Redesigning a small protein against a helix-turn-helix domain

The target is a helix-turn-helix DNA binding domain protein from an unclassified member of the Caudoviricetes, the tailed phages, and the sequence used here may be only one domain of it. The site poses a mixed problem: a nonpolar strip of valine, methionine and isoleucine runs between acidic and basic side chains, with small polar residues at its edges. A binder has to cover the greasy strip while giving each nearby charge a suitable partner. The structures and the outcomes below are all computed predictions, taken from modeled complexes judged at their interface, and nothing here has been measured.

Target sequence: MSTASATLGETMTQTREAAIYTAYKAAVKRRRGNDYHSPEVMAIVDVSEKLGISAILVMNIVKAREQKK

Starting binder, a minibinder of 92 residues: MRRISFDEYLEVSVEVLREVDFRARSEDEVHRLLIAKYREHFRRRGVDIDFGDPRYAIRKIARQFHRARRSDDEAILRDFAEMFARVLHDAQ

On the target, V41, M42, V45, I56 and M59 form the nonpolar strip. D46 and E49 supply negative charge, R31 and K63 positive charge, and H37, S38, S48 and S54 lie around the edges. The starting binder meets this surface with its third and fourth helices. On helix 3, A57 and I61 cover the target's M42, K60 pairs with E49, and Q64 hydrogen-bonds to S48. On helix 4, D79 and E82 both pair with K63, F80 rests on I56, M83 and V87 cover V41, and D90 hydrogen-bonds to S38.

The first round makes one replacement on the binder's helix 3, K to R at position 60. Modeling suggests that, with this replacement, the binder gains affinity for the target. K60 lies against the target's M42 and V45 and pairs with E49; R60 keeps V45 and E49 and adds a salt bridge to D46. It also sits near the target's R31, a like charge, and I61 loses its contact with V41. The likely benefit is a positive group shared between two acids. R60 is carried forward.

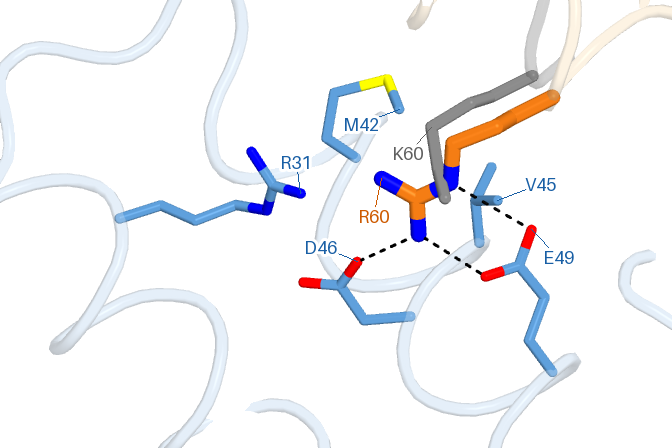
K to R at position 60, with the old side chain in gray, the new one in orange and the target's R31, M42, V45, D46 and E49 in blue. Only one of the repeated predictions is pictured each time, with dashes for its possible hydrogen bonds; a bond that most other predictions lack is treated as absent in the text.

The next round changes two neighbors on helix 3, A to N at position 57 and I to K at position 61. Computed against the running best, the pair is strongly negative for binding. Both original residues cover the target's M42, and with the replacements the model no longer settles on a dependable placement. A plausible reason is that a polar side chain and a charged one suit a nonpolar methionine poorly, though the two changes are not separated. The running best stays as it was.

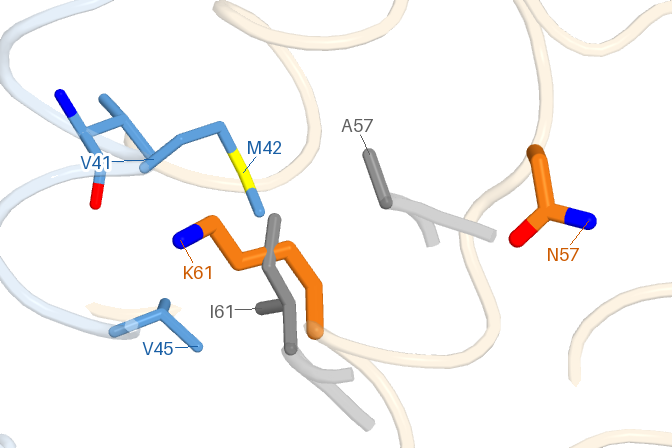
I to K at position 61 and A to N at position 57, with the variant laid onto the earlier design's pose and the target's V41, M42 and V45 shown.

Now come D to S at position 53, in a binder loop, and A to E at position 68, on helix 3. Introduce them together and what you get is a predicted improvement in binding. Neither original residue has a steady contact with the target. S53 comes only lightly near H37, while E68 hydrogen-bonds to S54, lies against S54 and A55, and reaches the backbone of A55 and I56 with its side chain. I76 gives up its packing against I56. The new contacts point toward E68, but the pair was not split. Both replacements are kept.

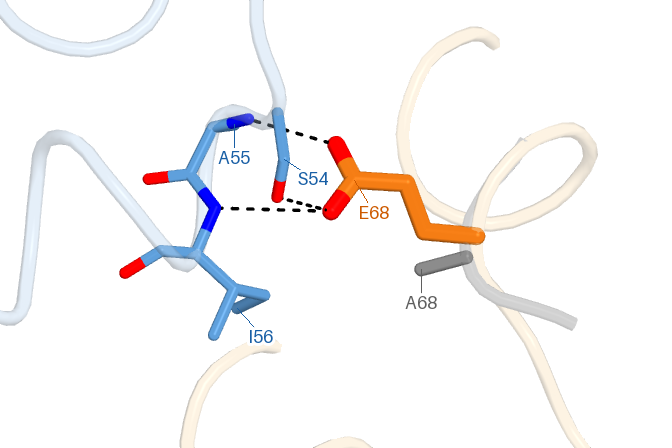
A to E at position 68, beside the target's S54, A55 and I56.

The following round pairs R to F at position 63, on helix 3, with I to V at position 76, on helix 4. In silico, the variant's affinity declines relative to the running best. R63 had only a light contact with the target's E49, and F63 has no steady one. V76 does pack against I56, yet E68 loses its contact with A55 and its hydrogen bond to the backbone of I56. Phenylalanine cannot offer E49 a positive charge, which may contribute. Neither replacement is kept.

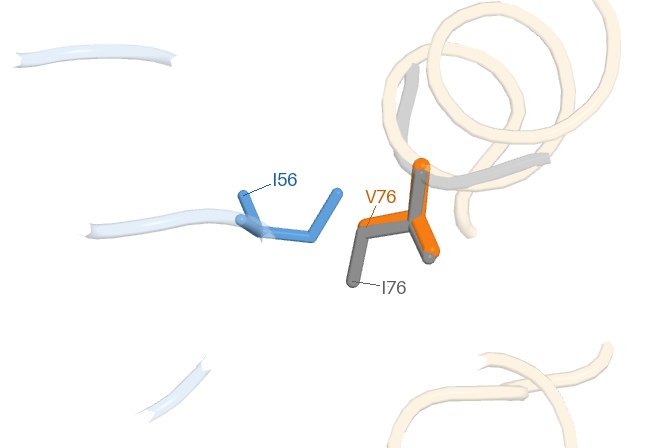
I to V at position 76, next to the target's I56.

Next are S to A at position 53 and R to Y at position 86, the latter on helix 4. Once both are introduced, the predicted interaction between this binder and the target weakens greatly. R86 uses its backbone to hydrogen-bond to the target's S38 and lies along V41. Y86 still covers V41, touches S38 and gains a hydrogen bond to E40, but the backbone bond is gone, as is the one from E68 to the backbone of I56. S53 also loses its light contact with H37. These modest losses do not account for so large a drop. The running best is unchanged.

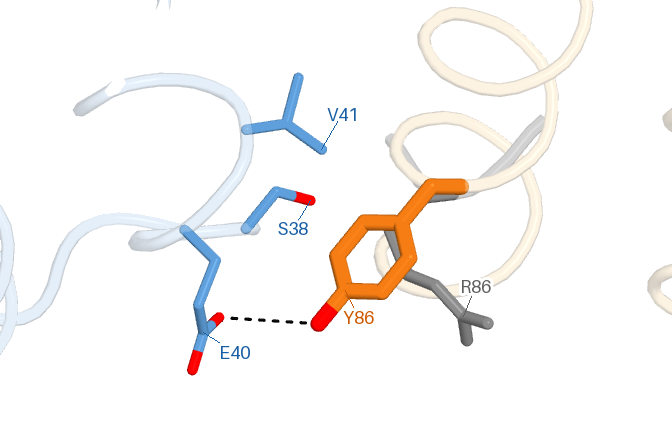
R to Y at position 86, with the target's S38, E40 and V41.

Two helix 4 positions change together in this round, F to N at position 80 and D to Q at position 90. Modeling suggests that, with both in place, the binder loses much of its affinity for the target. F80 rests on the nonpolar I56 and D90 hydrogen-bonds to S38; in the variant, neither new side chain has a reliable position. Asparagine is small and polar where a large aromatic ring had covered an isoleucine, a likely cost, although the share due to Q90 is unknown. The design reverts.

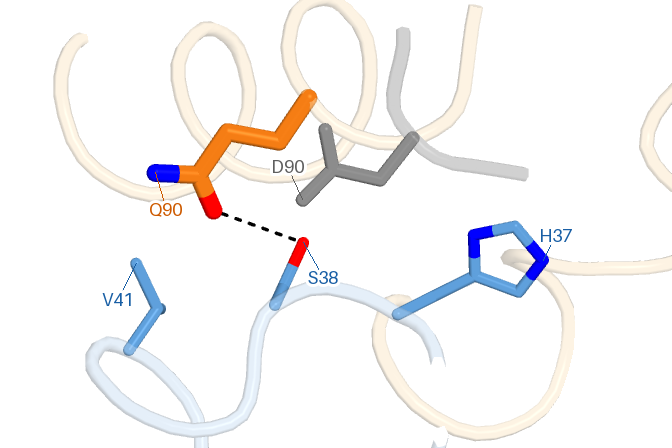
D to Q at position 90, near the target's H37, S38 and V41.

Then R to M at position 63 is combined with D to H at position 79, on helix 4. Computed against the running best, the outcome is negative for binding. D79 touches the target's I56 and M59 and pairs with K63. H79 keeps the two nonpolar contacts but loses the salt bridge and makes no other polar contact in its place, while M63 has no steady contact at all. I76 gains packing on I56, but R60 loses V45, and the hydrogen bonds from E68 to the backbone of I56 and from the backbone of R86 to S38 disappear. Unanswered charge on K63 may be part of the cause. The pair is dropped.

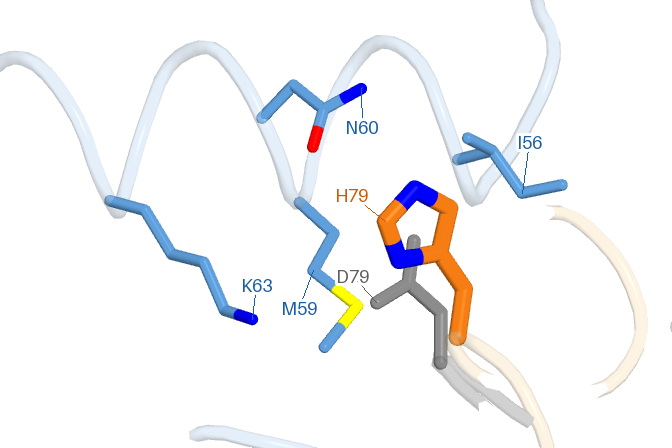
D to H at position 79, with the target's I56, M59, N60 and K63.

Another pair follows, R to Y at position 63 and E to D at position 82, on helix 4. Introduce them and what you get is a large predicted decline in binding. Y63 has no steady contact with the target, and D82 loses the salt bridge that E82 makes with K63. The whole pose shifts, and E68 loses its bond to the backbone of I56. Aspartate keeps the charge on a shorter side chain, which may leave K63 out of reach, but the shift blurs any assignment of blame. The running best stands.

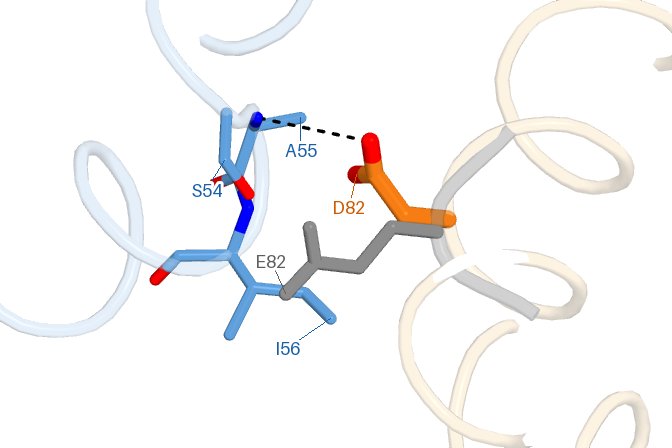
E to D at position 82, with the old binder laid onto the new pose and the target's S54, A55 and I56 shown.

The next two replacements, A to G at position 85 and H to E at position 89, fall on helix 4 where neither original residue has a steady contact with the target. In silico, the variant's affinity drops far below the running best, and the model finds no dependable placement. No lost contact explains this. Glycine is known to loosen helices, so a less stable helix 4 is one possible cause. Neither is adopted.

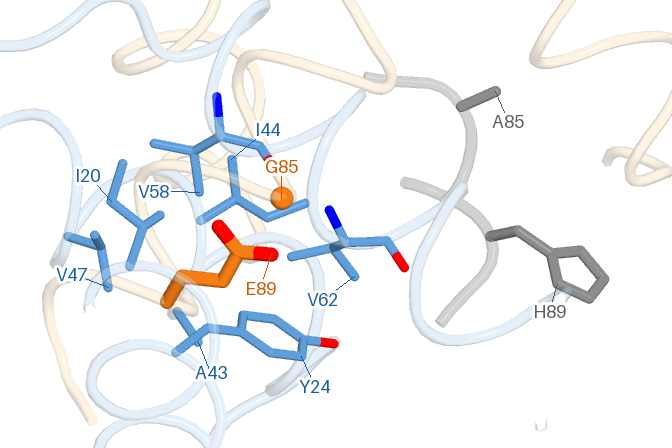
A to G at position 85 and H to E at position 89, with the variant laid onto the earlier design's pose and the target's I20, Y24, A43, I44, V47, V58 and V62 shown.

Position 60 returns by itself, this time R to Q. Once it is introduced, the predicted interaction between this binder and the target weakens. R60 pairs with the target's D46 and E49 and lies against M42 and V45; Q60 keeps only M42. Q64 partly compensates by reaching V45 and E49, but I61 loses M42 and E68 loses its bond to the backbone of I56. Glutamine is polar but uncharged, so it cannot replace the salt bridges, and removing the like charge near R31 does not make up for that. R60 remains.

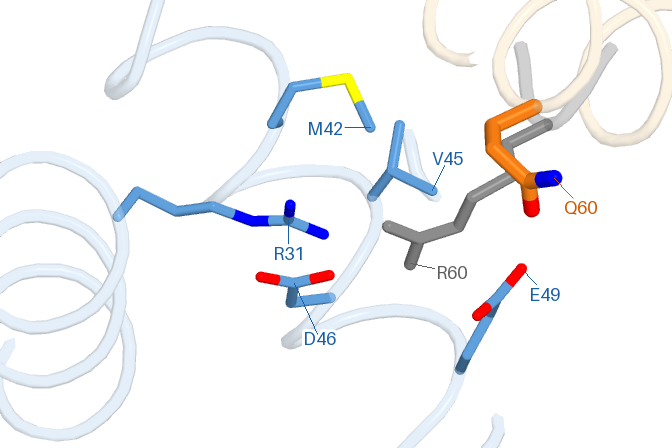
R to Q at position 60, with the target's R31, M42, V45, D46 and E49.

Also on its own comes E to Q at position 82. Modeling suggests that, with this replacement, the binder retains its affinity for the target. Q82 makes only a light contact with K63 where E82 had a salt bridge, and A91 loses its contact with H37. D79 still pairs with K63, which may be why one fewer negative charge is tolerated. With no gain, E82 stays.

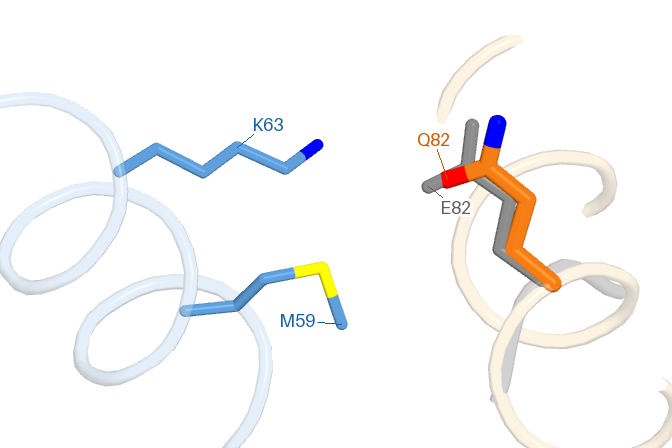
E to Q at position 82, beside the target's M59 and K63.

This round joins E to K at position 68 with D to V at position 79. Computed against the running best, the outcome is strongly negative for binding. E68 holds the target's S54, A55 and I56, and D79 pairs with K63; the variant has no trustworthy placement for either new residue. Both replacements remove a negative charge, and valine cannot form a polar contact with K63 through its side chain, but the pair leaves their shares unresolved. It goes no further.

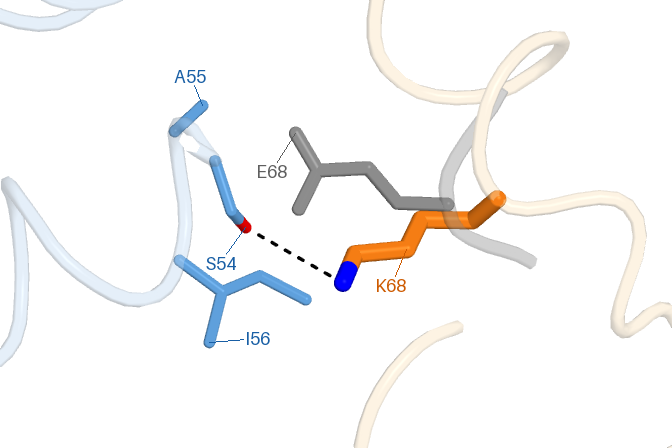
E to K at position 68, from the round that also changes position 79, with the target's S54, A55 and I56.

E to K at position 68 appears again, now with F to Y at position 80. Introduce the two and what you get is a large predicted decline in binding. Y80 still rests on the target's I56, as F80 does, but K68 retains only a slight contact with S54. Elsewhere I61 loses M42, D79 loses its salt bridge with K63, and A91 loses H37. The contacts suggest that lysine is the costlier change, without proving it. The running best is kept.

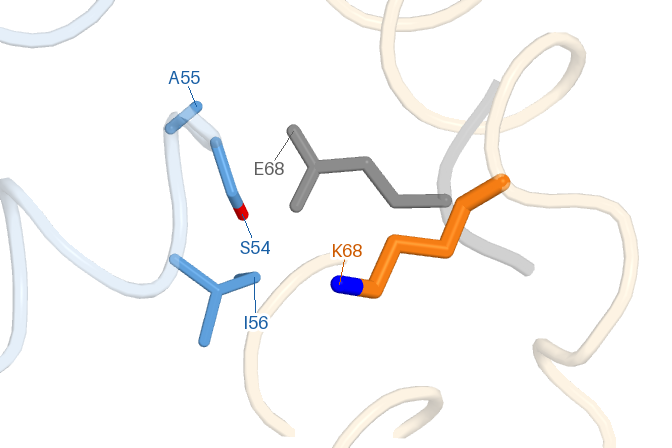
E to K at position 68, from the round that also changes position 80, with the target's S54, A55 and I56.

I to K at position 61 also returns, here with V to A at position 87. In silico, the variant's affinity falls far below that of the running best. I61 covers the target's M42 and V87 covers V41, and the model cannot place the replacements with confidence. Lysine brings charge to a nonpolar patch and alanine offers less surface to V41, so both could plausibly hurt. Neither is taken up.

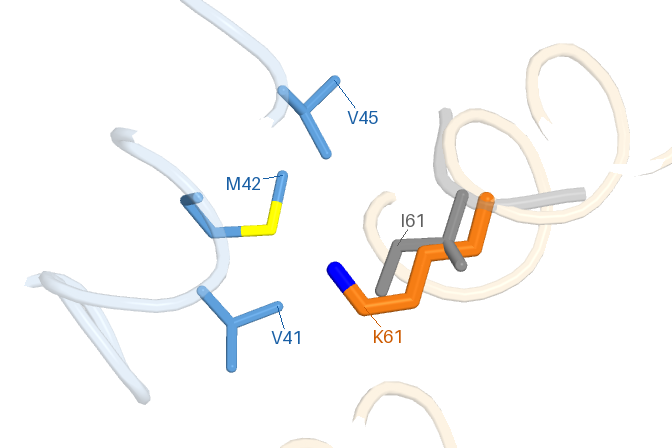
I to K at position 61, with the variant laid onto the earlier design's pose and the target's V41, M42 and V45 shown.

The next pair is R to D at position 70, in a loop, and D to Q at position 79. Once both are introduced, the predicted interaction between this binder and the target persists essentially unaltered. Position 70 has no steady target contact before or after. Q79 loses the salt bridge with K63 but keeps I56 and M59 and gains a hydrogen bond to N60, which may offset the loss. I76 gains I56, while E68 loses its bond to that residue's backbone. The earlier residues stay.

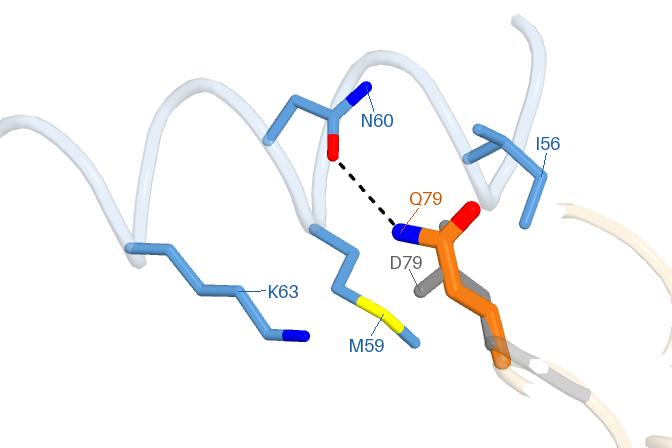
D to Q at position 79, with the target's I56, M59, N60 and K63.

Two mild helix 4 changes come together, I to V at position 76 and A to T at position 91. Modeling suggests that, with both, the binder retains its affinity for the target. V76 has the same slight contact with I56 as I76, and T91 touches H37 just as A91 does. Similar side chains making the same contacts would be expected to change little. The running best does not move.

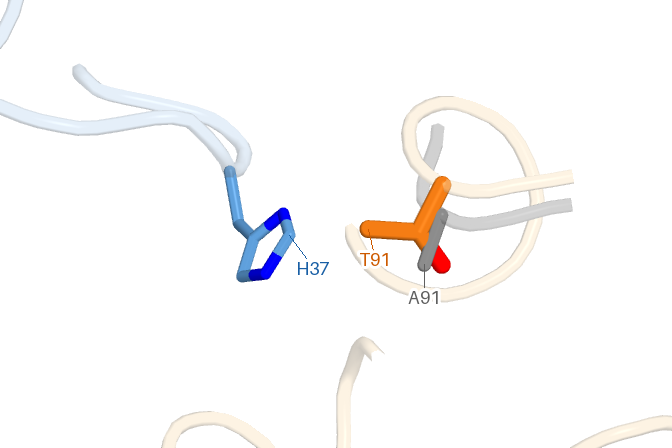
A to T at position 91, next to the target's H37.

Finally, F to V at position 22, in a loop away from the target, is paired with Q to H at position 64, on helix 3. Computed against the running best, the outcome is positive for binding. Q64 hydrogen-bonds to the target's S48 and lies against A55; H64 gives up S48, hydrogen-bonds to E49 instead, and packs against both E49 and A55. A closer polar partnership with an acid may help, though any effect of V22 on the binder itself is not isolated. Both replacements are carried forward.

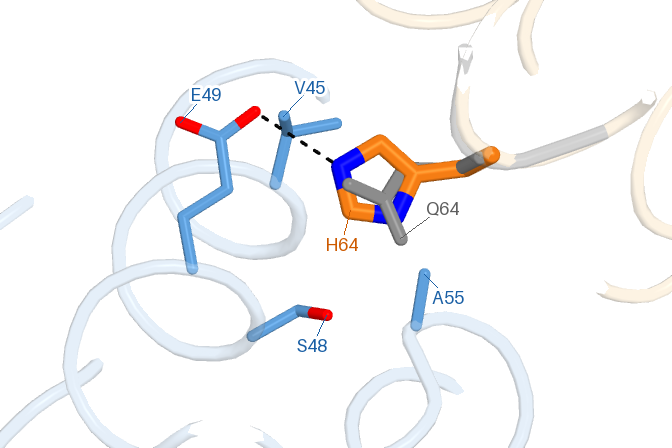
Q to H at position 64, with the target's V45, S48, E49 and A55.

This last variant is the overall best, and it is predicted to bind far better than the starting design. It carries V22, S53, R60, H64 and E68.

Final binder: MRRISFDEYLEVSVEVLREVDVRARSEDEVHRLLIAKYREHFRRRGVDIDFGSPRYAIRRIARHFHRERRSDDEAILRDFAEMFARVLHDAQ

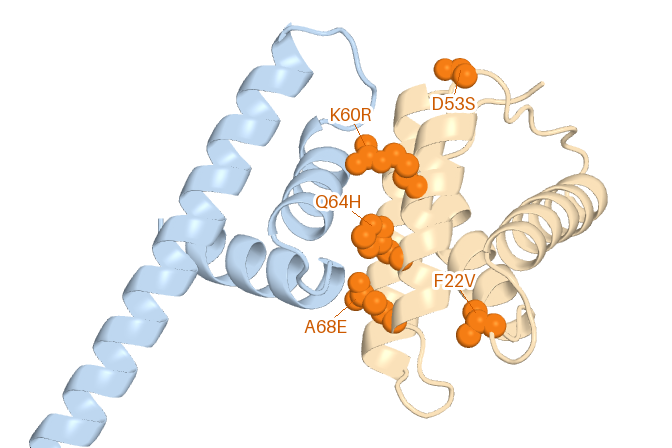
The whole final complex, with the target in pale blue, the binder in pale orange and the side chains that differ from the start as orange spheres.

What the predictions favor for this target is a nonpolar core with charges matched around it. Over M42 and V41, the binder does best with its small or nonpolar residues A57, I61, M83 and V87; lysine at position 61 accompanies a large loss both times, though always beside another change. F80 covers I56, and asparagine there also comes with a large loss, again in a pair.

The clearest lesson is at position 60, where both changes were made alone: arginine is favored over lysine, and over uncharged glutamine, facing D46 and E49. Nearby, H64 hydrogen-bonds to E49 in the final model, and R63 forms a salt bridge with it. Phenylalanine, methionine and tyrosine at position 63 all appear in weaker variants, but never alone.

At S54 and the start of the helix that follows it, glutamate at position 68 looks well suited, and lysine there is best avoided, with the caution that both were tested only in pairs. Facing K63, acidic D79 and E82 are sensible choices but not strict ones: glutamine at position 82 costs nothing noticeable, and glutamine at position 79 is tolerated in a pair. Histidine or valine at position 79 accompanies losses. At the edge, keeping R86 and D90 near S38 is the safer course, since the variants that change them fare much worse for reasons the contacts only partly show. Last, residues that never touch the target still deserve care, as the costly pair at positions 85 and 89 suggests.